The target is a DUF1768-domain-containing protein from Agaricomycetes incertae sedis.

Target sequence: MHSKRWHKGYAMPPSTTQARRDEPLYFYGDSRHPHYEFSNFSPHDVEYHGQIYPTAAHLFEAYKFFTTAPEISERIRQLPKPRDALAEALKSELKDLVRADWHDVRVRVMERVLEMKFTQHQELRQILLSTGGRELVNDSTDDVFWGAGQDGKGHNELGKVLMRLRAKLQYGD

Starting minibinder sequence: SSSSSSEELMERLEAHLKALARLLRSLSKKAKEEEESKSAKSSSSSSSSSDDDDDDIALELSDIMASLEQIIKLAREMASEV

In silico complex, binder last:
């Protein structure tokens, strides 16, 4: 980023002009962080197939086992905290029970989980739409795929899913 | 006693059957809602992207097939006890 003196004659397009409209929005899975409600860890339950998952994280992690070991999915659903659900799903003894196609479907699963979260909670839908066209960035230093990573060069796939969902909901989906 | 092994297989089979039943009931509910939405005809009711609906259907079908494969596997394991 060369914000110092990138172009002496460069003019911003006249219609873009408020800095807040152009600024990335950072969110993170800590309840003290601004925009915590965009994270998988916010306490917004999700109904899926007639079952209530305490957070998006519970459902996302349970999804790894629905077809291979639904008893593990149920155990995850009943854990009290979203970080407990994450830790349970990462246990080495469960590794071979994660659905074989997980890496092929995990982004689509996240899209479905977050669509359910943001449509089942009308306040969240409105909050997401209020971000306009801003880039949404998951400010996780530990997660290169779902977040920005330590150096800001992570894939930010969670932010990308939210931006696609925002676009979908603007047009009535 | 072989009953404890049979009990484990039965419990796993029941868990898979219950999970499949939930999936199928949810798909049935979605199909009813889709039919009612079509009767309330509107240009805004058309999806902005039919690719998302196709991806959802593909994922649900994959989940159904994977669940059925596990159910068949468990049933074969139970039948192989002599």
């Amino acid at each position: 980023m060369h914000s110092k003196r990138w172009h002496k004659g460069y003019a911003m397009p006249p219609s873009t002009t408020q800095a807040r409209r152009d600024e990335p929005l950072y969110f993170y899975g800590d309840s003290r962080h601004p925009h915590y409600e965009f994270s998988n860890f916010s306490p917004h339950d999700v109904e899926y197939h007639g079952q209530i998952y305490p957070t998006a994280a519970h459902l996302f992690e349970a999804y790894k086992f629905f077809t291979t070991a639904p008893e593990i999915s149920e155990r995850i659903r009943q854990l009290p905290k979203p970080r407990d659900a994450l830790a349970e799903a990462l246990k080495s003894e469960l590794k071979d029970l994660v659905r074989a196609d997980w890496h092929d479907v995990r982004v689509r699963v996240m899209e479905r989980v977050l669509e359910m979260k943001f449509t089942q909670h009308q306040e969240l839908r409105q909050i997401l739409l209020s971000t306009g066209g801003r880039e949404l960035v998951n400010d996780s230093t530990d997660d290169v795929f779902w977040g920005a990573g330590q150096d800001g060069k992570g894939h930010n796939e969670l932010g990308k899913v939210l931006m696609r969902l925002r676009a979908k909901l603007q047009y009535g989906d | 006693s072989s009953s404890s092994s049979s009990e484990e297989l039965m419990e796993r089979l029941e868990a898979h059957l219950k999970a499949l039943a939930r999936l199928l009931r949810s798909l049935s509910k979605k199909a009813k809602e889709e039919e009612e939405s079509k009767s309330a005809k509107s240009s805004s009711s058309s999806s902005s992207s039919s690719d998302d609906d196709d991806d959802d259907i593909a994922l649900e079908l994959s989940d159904i097939m994977a669940s059925l494969e596990q159910i068949i596997k468990l049933a074969r394991e139970m039948a192989s006890e002599v």

Every structure and binding outcome here comes from prediction, and none has been measured.

## Round 1: D56N

The starting design is the first template, the running best on which mutations are made and judged. Its D56, in helix 2, forms salt bridges with target R108 and R112.

D56N is expected to reduce affinity. Asparagine still hydrogen-bonds to both arginines, and binder S26 gains a hydrogen bond to target H49. The likely cost is the missing charge, since a neutral amide attracts arginine less than a carboxylate does. The template stays.

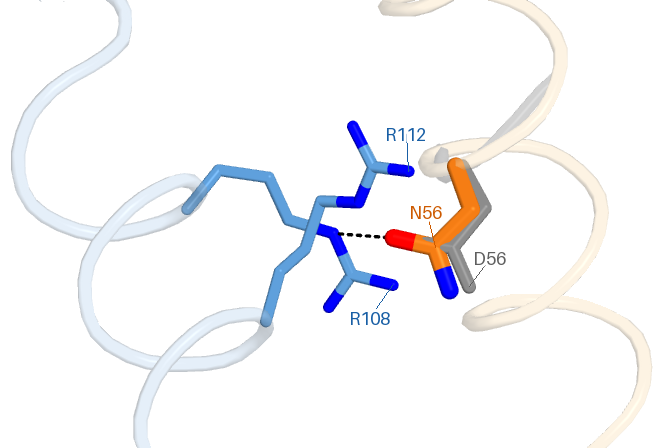
D56N beside target R108 and R112, with the old side chain gray, the new one orange and target residues blue. Only one of the repeated predictions is pictured each time, with dashes for its possible hydrogen bonds; the text goes by what most predictions agree on, which may be fewer bonds.

## Round 2: R12H+H16S+D63T

In helix 1, R12 grazes target E71, and H16 rests on target T68 and P70. In helix 2, D63 hydrogen-bonds to target Y63, lies against T67 and pairs with R99.

The variant is predicted to bind far worse and is dropped. It has no reliable docking arrangement, so new contacts cannot be read. Losing the histidine ring or the aspartate's charge could each matter.

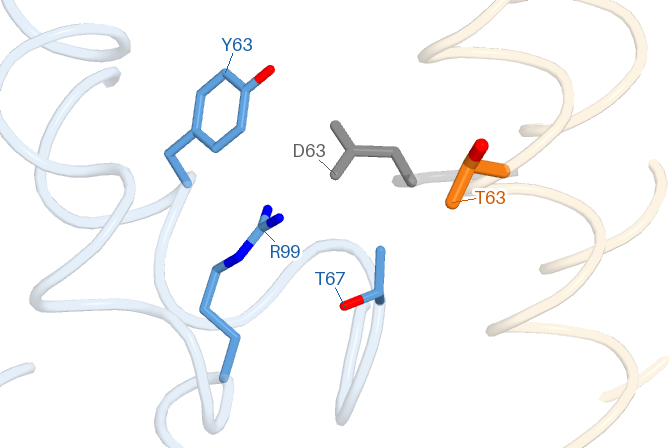
D63T overlaid on the template's pose, with target Y63, T67 and R99.

## Round 3: L59I

Binder L59, in helix 2, nestles against target V105 and R112.

This small change is expected to reduce affinity sharply, leaving no dependable model of the complex. Isoleucine is as large and hydrophobic as leucine but branches nearer the backbone, so shape or helix preference probably matters here. The template keeps leucine.

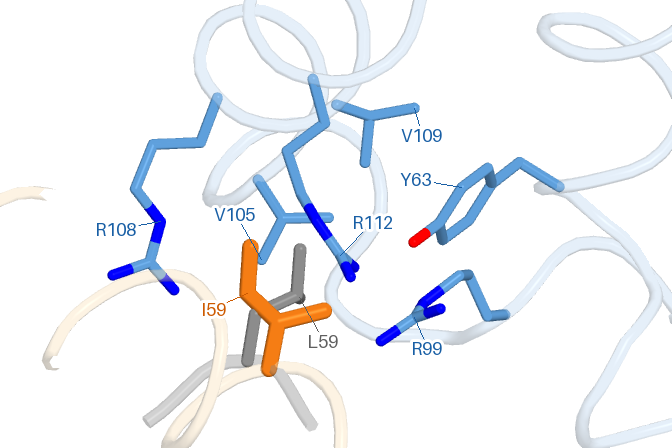
L59I among target Y63, R99, V105, R108, V109 and R112.

## Round 4: E60H

One residue along, binder E60 lies against target R112 and forms a salt bridge with it.

With histidine, the design is predicted to bind much worse, and its placement becomes uncertain. A mostly neutral ring is presumably a poor substitute for a flexible acid beside arginine. Glutamate stays.

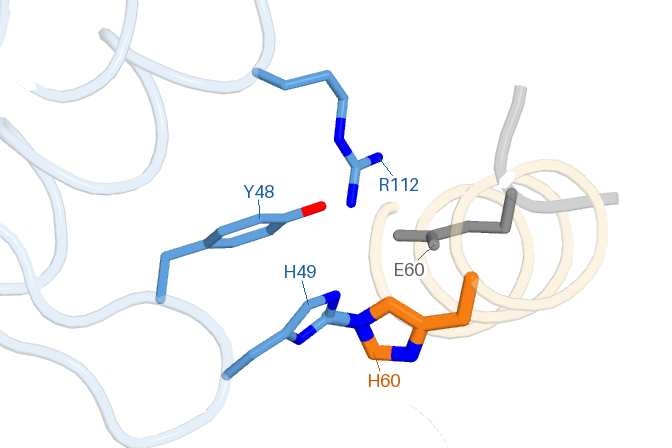
E60H near target Y48, H49 and R112.

## Round 5: A15V+A19V+S47H

In helix 1, A15 brushes target P70 and E71, while A19 sits on P70. Binder loop residue S47 has no lasting target contact.

Together these mutations are expected to reduce affinity, and none is kept. Both valines pack on target P70, and H47 finds no partner. Helix 2 gains contacts with target Y63, T67 and K168, but binder R22, L23 and S26 lose their packing on target Q51 and H49. The added bulk may tilt helix 1 away from that patch.

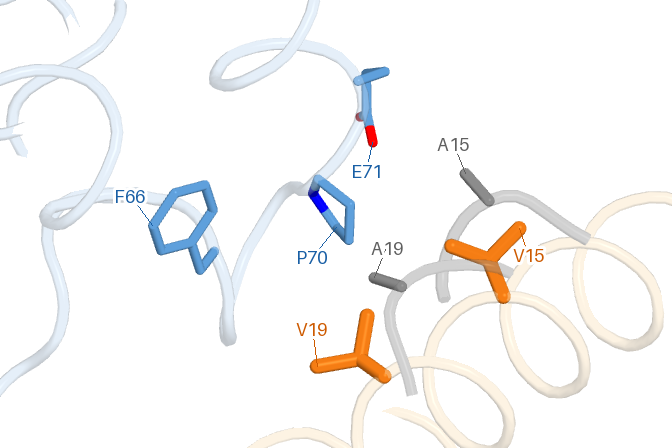
A19V and A15V with target F66, P70 and E71.

## Round 6: R22K+K30R+S47T+E60K

In helix 1, R22 hydrogen-bonds to target Q51, and K30 lies near the similarly charged target R112. Binder S47 has no stable partner, while E60 pairs with target R112.

Far worse binding is predicted, with no credible pose, so the template stands. Reversing the charge at binder position 60 is a plausible cause, though the other mutations may contribute.

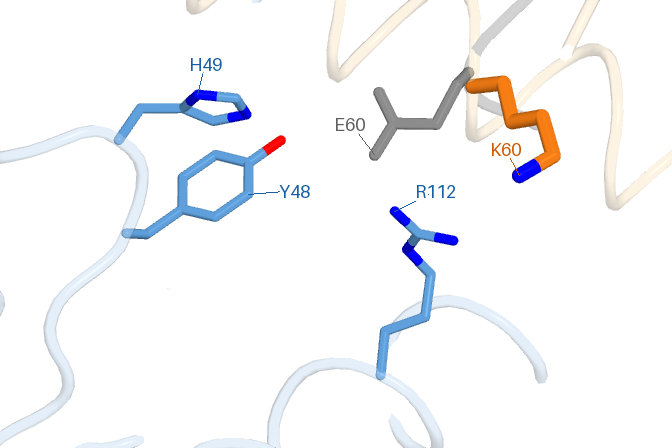
E60K with target Y48, H49 and R112.

## Round 7: L23E+L59F+E60D+A66R

Binder L23, in helix 1, leans on target H49. In helix 2, L59 meets target V105 and R112, E60 pairs with R112, and A66 touches T67.

The combination is expected to reduce affinity greatly and is discarded. The prediction settles on no clear complex. Phenylalanine and arginine might crowd the interface, and aspartate has less reach than glutamate, but these effects cannot be separated.

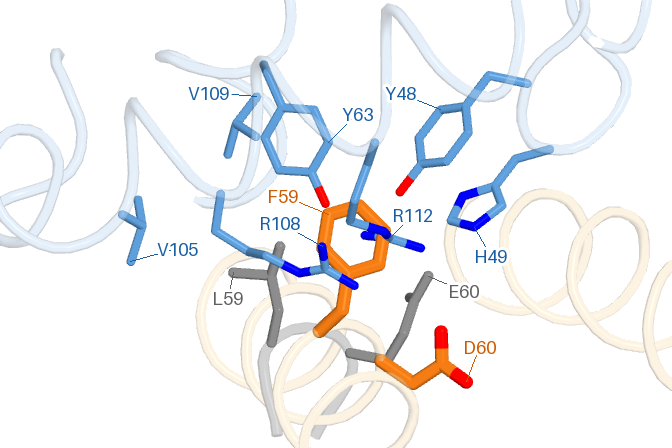
L59F and E60D overlaid on the template's pose, with target Y48, H49, Y63, V105, R108, V109 and R112.

## Round 8: A15E+L23S+S47A+D55A

Binder A15 skims target P70 and E71, and L23 rests on target H49. S47 makes no regular contact, while D55 in helix 2 lies against target R108.

This design is predicted to bind far worse, with its position unresolved. Binder E15 might repel target E71, and D55A removes an acid beside an arginine, but neither is tested alone. The template is unchanged.

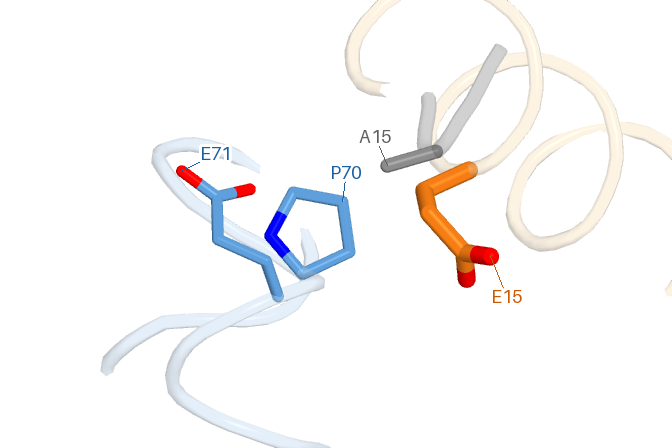
A15E next to target P70 and E71.

## Round 9: R22K+S48T+E60R

Binder R22 packs against and hydrogen-bonds to target Q51. S48, in the loop, has no persistent partner, and E60 forms its salt bridge with target R112.

A large drop in affinity is expected, and the mutations are rejected. No trustworthy pose emerges. As in round 6, a positive residue at binder position 60 is suspect, but both rounds also contain R22K.

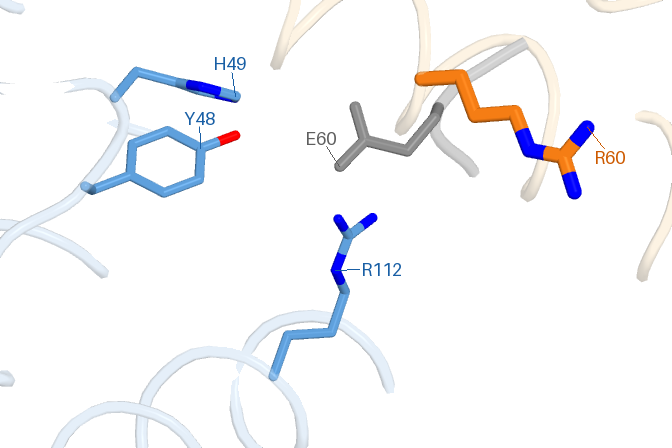
E60R alongside target Y48, H49 and R112.

## Round 10: A19Q+S48L+S62K+Q70N

Binder A19 sits on target P70, and S48 has no settled contact. In helix 2, S62 only just reaches target D101, and Q70 grazes target T67.

The variant is predicted to bind better and becomes the template. Q19 spans target F66 and P70, K62 forms a salt bridge with target D101, and N70 hydrogen-bonds to the backbone of target T67. L48 remains unpartnered. Binder A15 and R22 gain packing, while D63 loses its hydrogen bond to target Y63. Turning marginal contacts into complementary ones probably helps, though no single mutation can be credited.

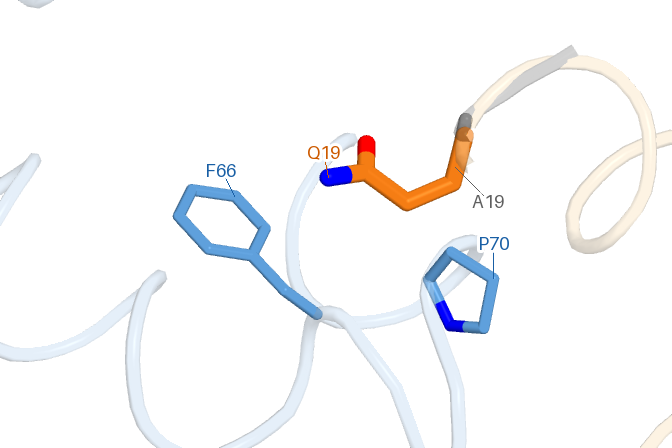
A19Q with target F66 and P70.

## Round 11: E60R

In the new template, binder E60 still pairs with target R112.

On its own, E60R is expected to reduce affinity severely. The new arginine packs against target R112, putting positive charges together, and binder D52 loses its salt bridge to target K168. Repulsion replacing attraction is the likely reason, and this mutation could account for round 9 without R22K. The template retains E60.

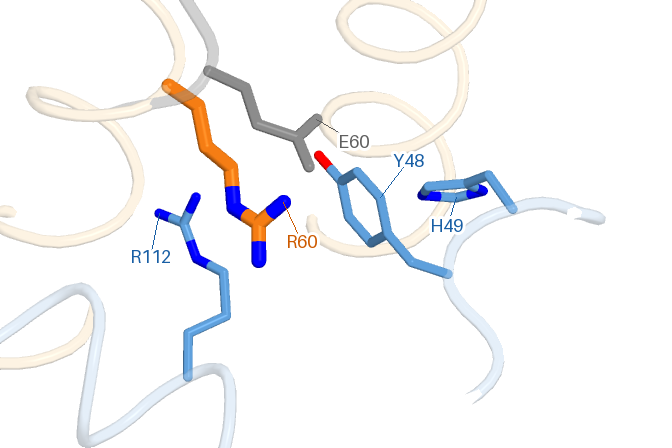
E60R shown with target Y48, H49 and R112.

## Round 12: E7K+D56N+L61I+E69K

Binder D56 forms salt bridges with target R108 and R112. E7 in helix 1, and L61 and E69 in helix 2, have no consistent target contacts.

Predicted binding is about the same, so the template stays. N56 hydrogen-bonds to target R108 and packs on R112, while the other new residues find no partners. Binder D52 and L59 each lose a contact, but D55 gains a salt bridge to target R108 and D63 regains its bond to target Y63. These gains may offset the missing charge, suggesting that the cost of D56N depends on context.

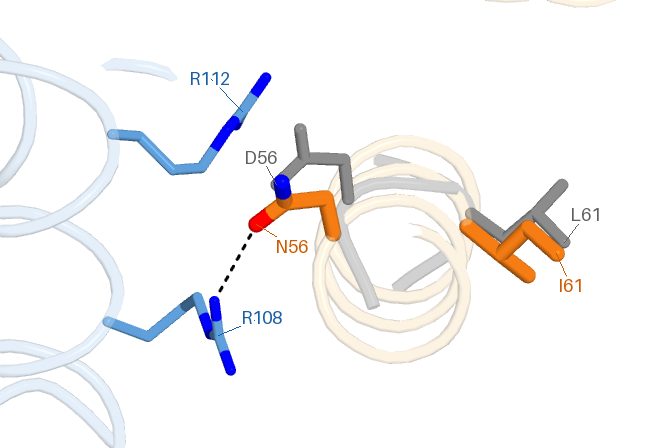
D56N and L61I, with target R108 and R112.

## Round 13: L23D

Binder L23 now makes only glancing contact with target H49.

Aspartate is expected to enhance affinity and is carried forward. It packs against target H49 and hydrogen-bonds to it, which probably suits this polar ring better than a loosely placed leucine. The gain comes although binder L59 leaves target V105 and K62 approaches the positive target R99. Glutamate and serine appeared here only alongside other mutations, so their own effects are unknown.

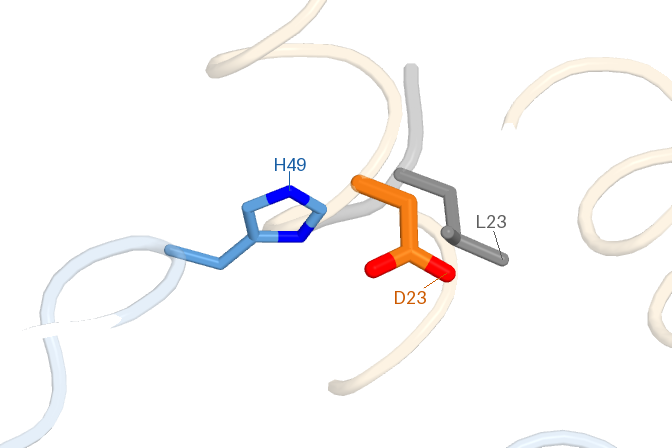
L23D beside target H49.

## Round 14: K41S

Binder K41 lies in the loop, without a lasting target contact.

The mutation is expected to leave affinity essentially unchanged and is not adopted. Serine finds no partner either, which fits a position outside the interface. Binder K62 is no longer close to target R99, with no evident benefit.

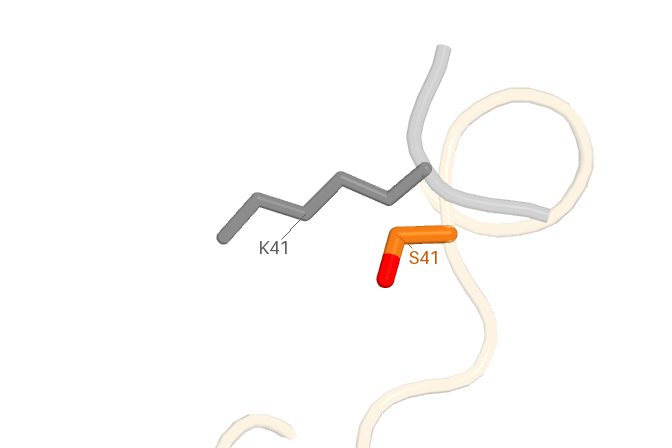
K41S, with no target residue near enough to draw.

## Round 15: R12Y+Q19M+K62R

Binder R12 brushes target E71, and Q19 covers target F66 and P70. K62 pairs with target D101 while lying near R99.

The resulting design is predicted to bind far worse, and no convincing complex forms in the model. Arginine preserves the charge at binder position 62, but its broad tip might fit poorly near target R99. Either helix 1 mutation could equally be responsible. The template holds.

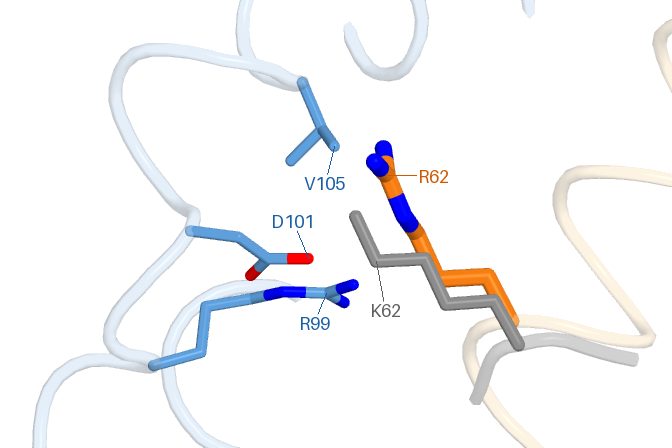
K62R with target R99, D101 and V105.

## Round 16: A15Q+L59V+N70P

Binder A15 packs on target P70 and E71, L59 rests on target R112, and N70 hydrogen-bonds to the backbone of target T67.

This set is expected to reduce affinity and is not kept. Q15 packs only on target E71, V59 shifts to target R108, and binder P70 loses the hydrogen bond. Binder R12 gains a salt bridge to target E71, but D52 and D56 lose their polar links to target R108. Proline may distort helix 2, and valine shares isoleucine's early branching, so both are plausible causes.

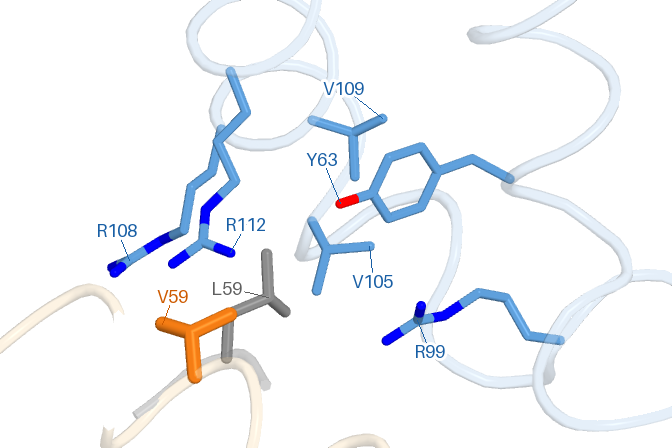
L59V amid target Y63, R99, V105, R108, V109 and R112.

## Round 17: S26G+E34L+S46M

Binder S26 packs against and hydrogen-bonds to target H49. E34 in helix 1 and S46 in the loop have no steady partners.

Better binding is predicted, and this variant becomes the template. G26 scarcely reaches target H49, L34 and M46 make no stable target contacts, and binder K62 is no longer near target R99. The contacts do not explain the gain, especially as that last change brought no benefit in round 14.

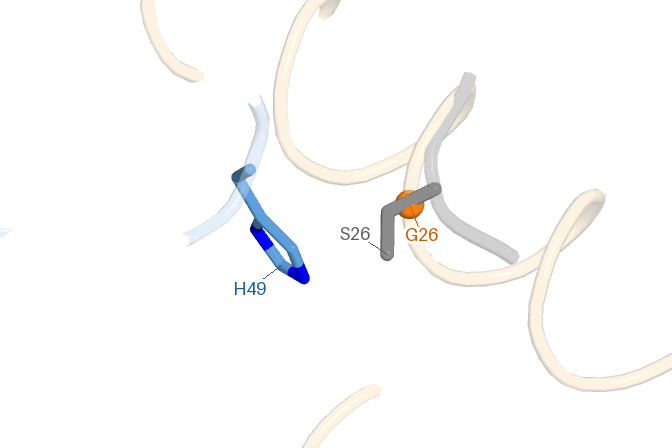
S26G next to target H49.

## What the target favors

The best design comes from round 17 and carries A19Q+L23D+S26G+E34L+S46M+S48L+S62K+Q70N. It is predicted to bind far better than the start, with a confidently modelled interface.

Final sequence: SSSSSSEELMERLEAHLKQLARDLRGLSKKAKELEESKSAKSSSSMSLSSDDDDDDIALELKDIMASLENIIKLAREMASEV

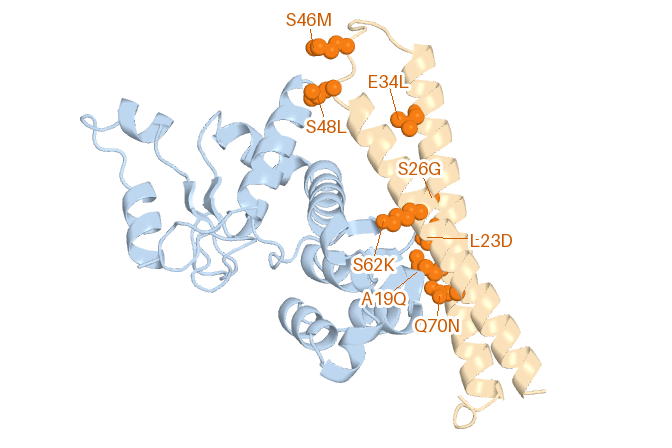
The final complex, with the target pale blue, the binder pale orange and side chains that differ from the start as orange spheres.

The predictions favor acids along binder helix 2, facing the target's basic residues: D52 at K168, D56 at R108 and R112, E60 at R112, and D63 at R99. The evidence is strongest for binder E60, while D56 can be neutralized in one combination without apparent cost. Leucine is preferred at binder position 59, although it is not among the final design's main contacts. Binder K62 supplies a positive partner for target D101, and the small A66 and polar N70 meet target T67.

On binder helix 1, the models favor A15, H16 and Q19 around target P70, R22 against target Q51, and a hydrogen-bonding aspartate at position 23 for target H49. Support for binder Q19, K62 and N70 is shared, since they arrive together.

The predictions argue most clearly against histidine or a positive charge at binder position 60, and isoleucine at 59. Other replacements for L59, paired valines at 15 and 19, and proline at 70 also look unfavorable, though only from combined mutations.